# Editing a minibinder against a bacterial Tlde1 domain-containing protein

Target sequence: MAWTYHQSTGEMYHNGELVETGYSGRMTNKNNPDRQQVKGLGPIPRGKYRIDSFNSSKGPMTIVLKPDSSNEMFGRDAFRIHGERIHGPRGWASEGCIILGPNTRWSIIRSGDRDLEVVK

Starting binder: QNNSTEEFDEAVEDLLDELEERFKKKYSYKIQERIEDRFADKMEEVKAKAKKIKNPNSPAVIKKLIKELKDGFDEIVDEVLEEEEENQ

None of these binders was made or tested, so every structure and binding effect described is a prediction.

Design 1. The edits E36N and D37W changed neighbors on the binder's second helix. E36 had packed against target M27, T28 and L41 and hydrogen-bonded to T28 and N29, while D37 had formed a salt bridge with target R35. With both edits made, the binder was predicted to grip the target far more loosely than the incumbent, the best design so far. No reliable pose emerged, and the loss could not be assigned to either edit.

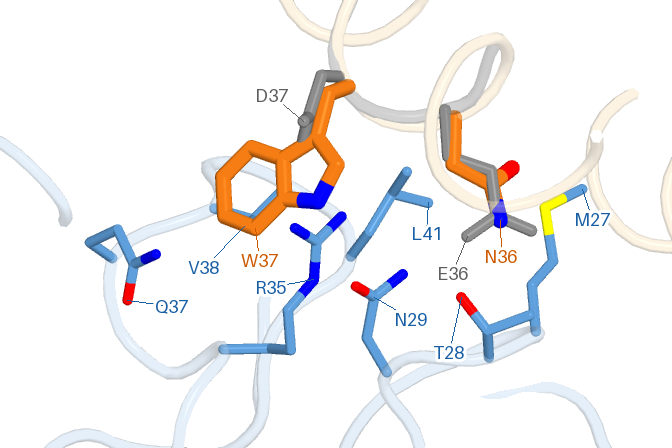
E36N and D37W are laid onto the earlier pose near target T28, N29 and R35, with old side chains gray, new ones orange and target residues blue. Here and below, any dashes link polar atoms that lie close in one sampled model; a bond that most other predictions lack is treated as absent in the text.

Design 2. E36G alone removed the side chain that met target M27, T28, N29 and L41. By the model's reckoning, this variant was a much weaker binder than the incumbent. Its placement was uncertain, but glycine offers no side-chain hydrogen bonds and may also have destabilized the helix.

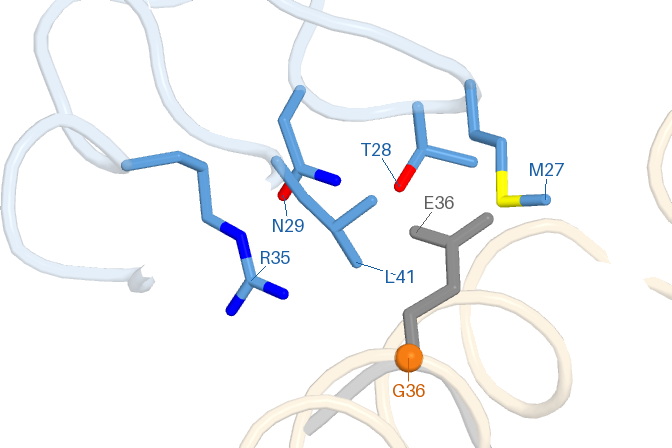
E36G is laid onto the earlier pose beside target M27, T28, N29 and L41.

Design 3. E36S put a small hydroxyl-bearing residue in place of the same glutamate. Bearing this edit, the binder was expected to bind less strongly. Again no dependable pose was found. Asparagine, glycine and serine are all shorter and uncharged, so the target's T28 and N29 probably called for glutamate's reach and carboxylate.

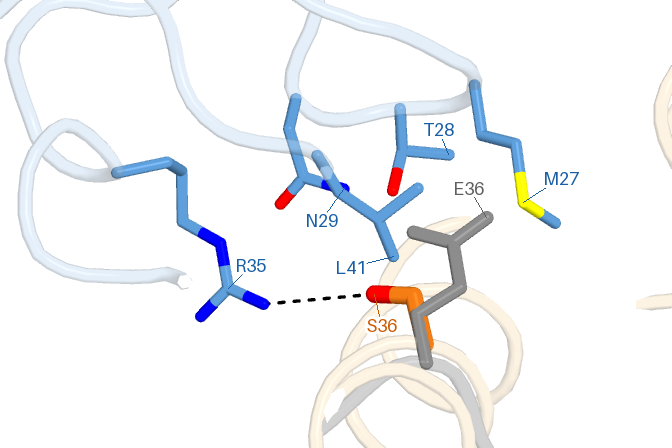
E36S is shown with target M27, T28, N29 and L41.

Design 4. E33Q exchanged an acid for an amide on the second helix, where E33 had rested against target R35. After this edit, the modelled binder held on more tightly and became the incumbent. Q33 kept the R35 contact and added packing and a hydrogen bond with target T28, perhaps because an amide can donate hydrogen bonds as well as accept them. Elsewhere, binder E13 traded its salt bridge with target R26 for one with K58.

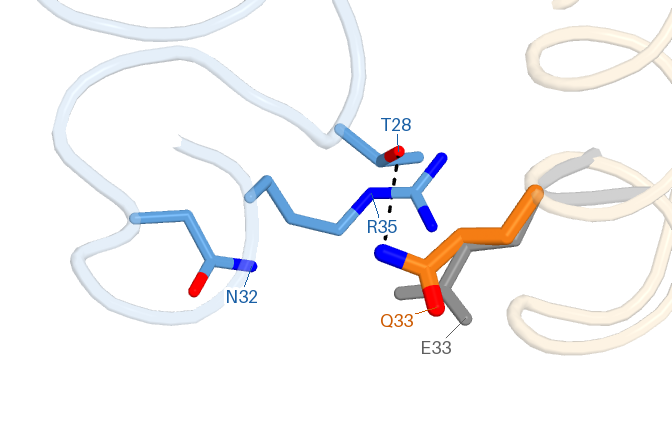
E33Q is shown with target T28, N32 and R35.

Design 5. E13S and D17A removed acids from the first helix. E13 had formed salt bridges with target K58 and R85 but lay near the like-charged E95; D17 had paired with target R26 and R85 and packed against P89 and W92. Carrying both edits, the binder was predicted to bind far better, and it replaced the incumbent. S13 hydrogen-bonded to target R26, A17 lay against W92, and binder L16 gained contact with M27 and W92. Smaller side chains may have let the helix settle onto this nonpolar patch. That apparently outweighed the lost salt bridges, including binder E20's with target R26, and the new proximity of binder D9 to target E95. Neither edit was tested alone.

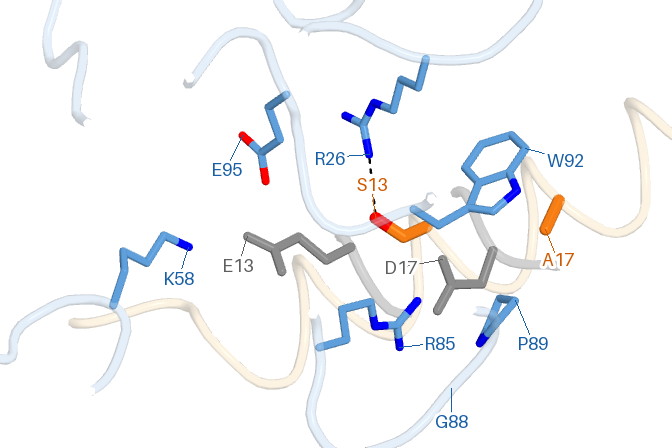
E13S and D17A are shown with target R26, K58, R85, W92 and E95.

Design 6. E10D shortened a first-helix residue that packed against target R85, and E75K reversed a third-helix charge that had no lasting target contact. Once these edits were made, the computed grip was looser than the incumbent's. D10 met R85 through a backbone hydrogen bond, and K75 stayed clear of the target. Lost packing may have mattered, although an indirect effect of K75 could not be excluded.

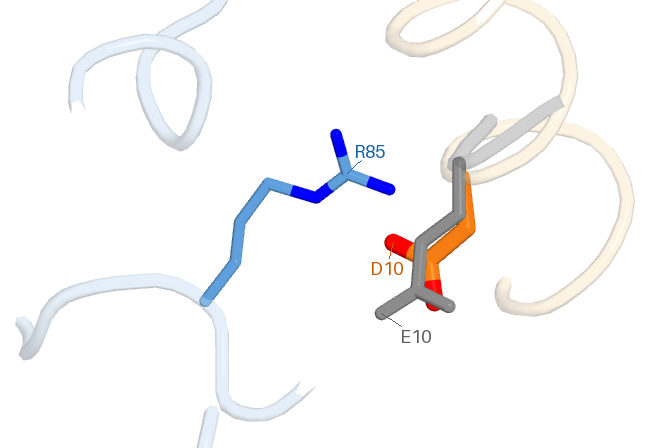
E10D is shown with target R85.

Design 7. A40D placed an acid on the second helix, where alanine had only grazed target V38, K39 and L41. The model judged this variant a far weaker binder than the incumbent and could not place it reliably. Despite the nearby lysine, there may have been little room for a larger side chain, especially a charged one beside valine and leucine.

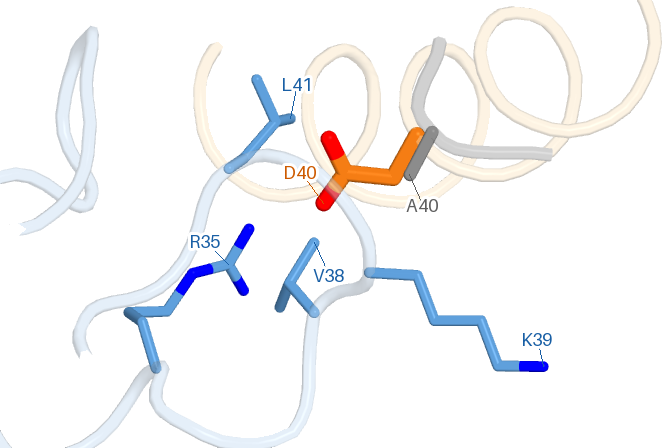
A40D is laid onto the earlier pose near target V38, K39 and L41.

Design 8. Y29Q and A40F both altered the second helix. Y29 had packed against target T28 and hydrogen-bonded to its backbone and to N32; A40 had brushed target V38, K39 and L41. Bearing these edits, the binder was predicted to bind much less strongly. With no trustworthy pose, the cause could have been loss of the tyrosine, crowding at position 40, or both.

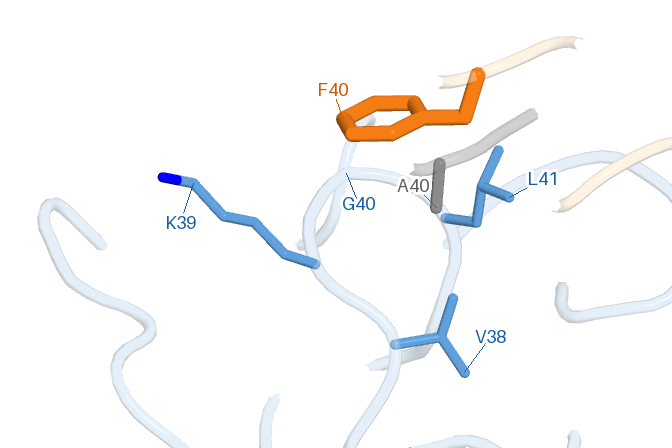
A40F is shown with target V38, K39 and L41.

Design 9. L16I changed the shape of a first-helix residue lodged against target R26, M27 and W92. After this edit, the modelled binder held on far more loosely than the incumbent. I16 kept R26 and M27 but lost W92, as did binder A17 and E20. Isoleucine branches closer to the backbone than leucine, which may have spoiled the fit around the tryptophan.

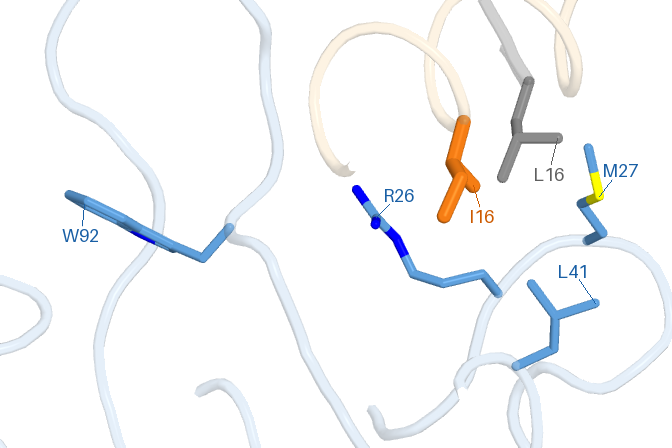
L16I is shown with target R26, M27 and W92.

Design 10. Q33E restored the original acid where glutamine packed against target T28 and R35. Carrying this edit, the binder was expected to bind far worse than the incumbent. No firm pose was obtained, but the result agreed with design 4: this site seemed to prefer the neutral amide, even beside an arginine.

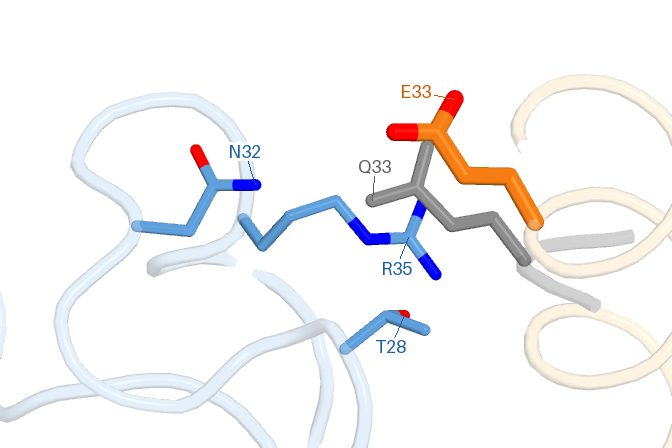
Q33E is shown with target T28, N32 and R35.

Design 11. L16W enlarged the residue touching target R26, M27 and W92, while M43L replaced a second-helix methionine that lay against target L41. With these edits, the predicted grip was much looser than the incumbent's. W16 kept the leucine's partners and also reached L41, and binder E10 gained a salt bridge with target R85, but L43 made no stable contact. Either excess bulk at 16 or lost packing at 43 could have offset the gains.

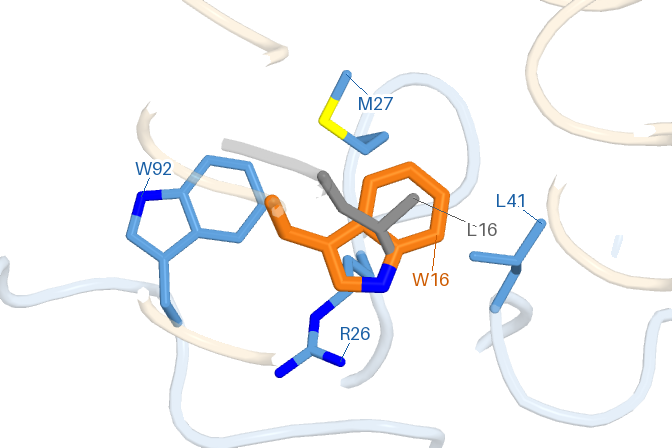
L16W is shown with target R26, M27, L41 and W92.

Design 12. E10L made the side chain resting on target R85 nonpolar. By the model's estimate, this variant was a far weaker binder than the incumbent. L10 scarcely reached the arginine. Together with design 6, this suggested that R85 favored a partner both long and acidic.

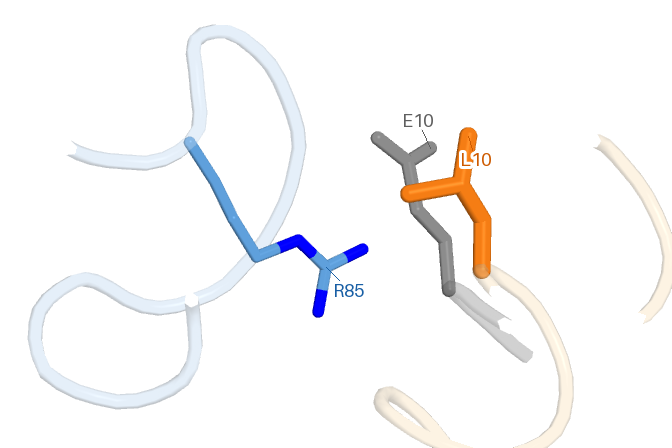
E10L is shown with target R85.

Design 13. E10Q and E44S neutralized acids that packed against target R85 and K39, respectively. Bearing both edits, the binder was computed to bind much less strongly. Each new residue only skimmed its former partner, and binder L16 lost target M27 and W92. Weaker attraction to the basic residues was a plausible cause, though the edits' effects could not be separated.

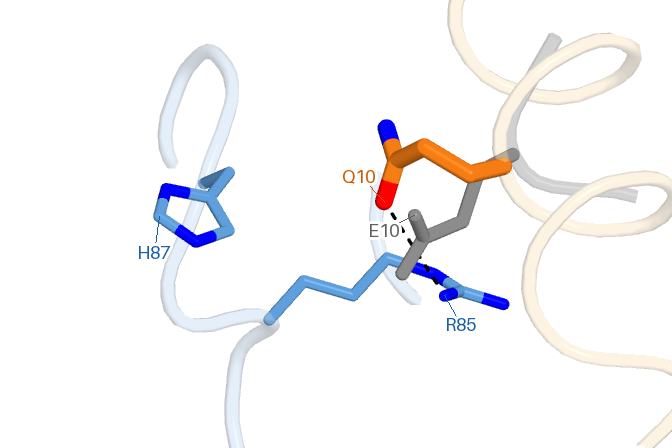
E10Q is shown with target R85 and H87.

Design 14. Q32Y put an aromatic ring on the second helix, where glutamine touched target T28. After this edit, the binder was predicted to hold on far more loosely than the incumbent. Y32 still packed against T28, but binder Q33 no longer did, while binder E44 gained a salt bridge with target K39. The ring may have crowded its neighbor, but these small shifts did not explain so large a loss.

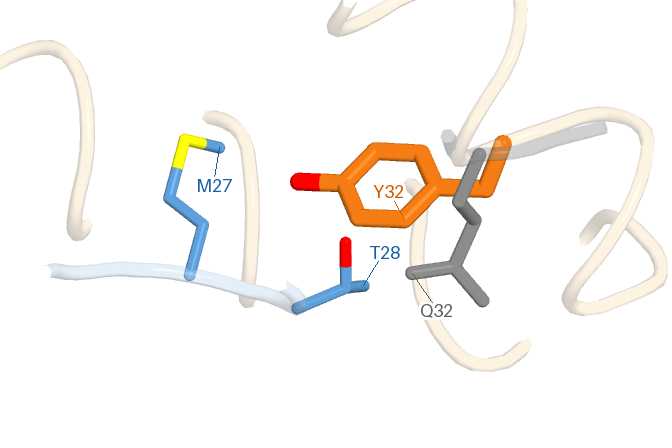
Q32Y is shown with target M27 and T28.

Design 15. A17I enlarged the first-helix alanine lying against target W92. Carrying this edit, the modelled binder bound worse than the incumbent. I17 touched target P89 as well as W92, and binder E10 formed a salt bridge with target R85. The added contacts did not account for the decline; the bulkier residue may have hindered close seating of the helix.

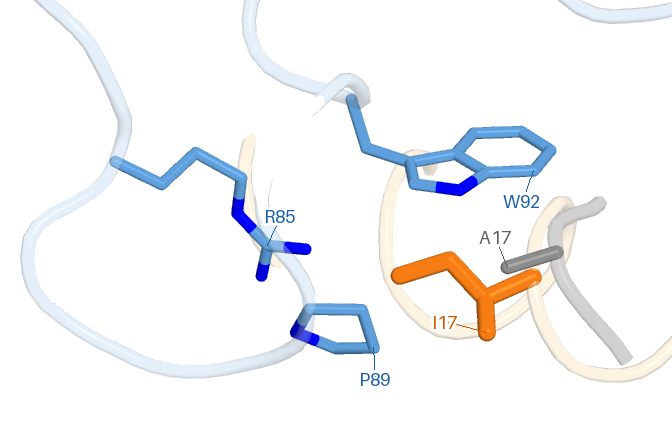
A17I is shown with target R85, P89 and W92.

Design 16. S13Q lengthened the first-helix residue that hydrogen-bonded to target R26. Once this edit was made, the expected grip was far looser than the incumbent's. Q13 kept that bond, added one to target E95 and packed against R85 and E95, but binder L16 lost target W92. Like the original glutamate, the long side chain may have kept L16 away from the tryptophan.

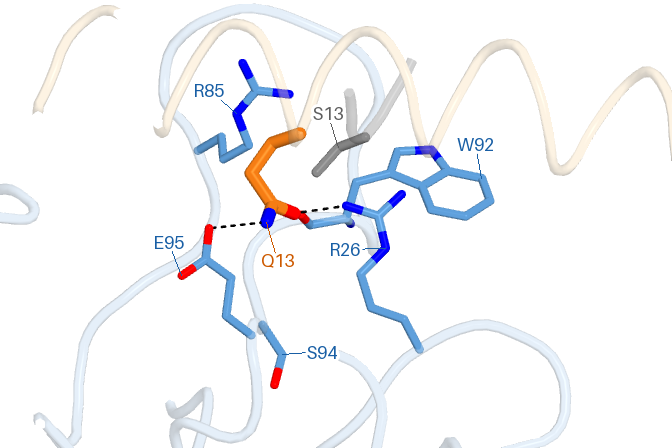
S13Q is shown with target R26, R85, W92 and E95.

The best binder overall was design 5, which carried E13S, D17A and E33Q. It had a confidently modelled interface and was predicted to bind far better than the starting binder.

Final binder: QNNSTEEFDEAVSDLLAELEERFKKKYSYKIQQRIEDRFADKMEEVKAKAKKIKNPNSPAVIKKLIKELKDGFDEIVDEVLEEEEENQ

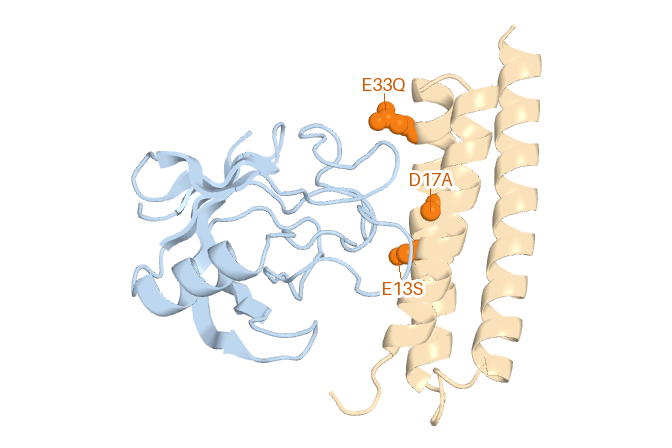
The final complex is shown with the target pale blue, the binder pale orange and the side chains that differ from the start as orange spheres.

The predictions favored a close fit of two helices against the target's loops. On the binder's first helix, they favored leucine at 16 against target R26, M27 and W92, flanked by small residues, serine at 13 and alanine at 17. Glutamate at 10 suited target R85, which also paired with the unedited binder D14.

On the second helix, they favored glutamate at 36 for target T28 and N29, glutamine at 32 and 33 against T28, and alanine at 40. Binder Y29, D37, M43 and E44 also contacted the target but were changed only in pairs, so their individual worth remained uncertain. Binder K47, paired with target E95, was never edited.

The predictions disfavored shortening binder E36, replacing E10, reshaping L16, enlarging positions 13, 17, 32 or 40, and placing an acid at 33. Extra contacts and salt bridges did not by themselves improve predicted binding, even on this arginine-rich surface.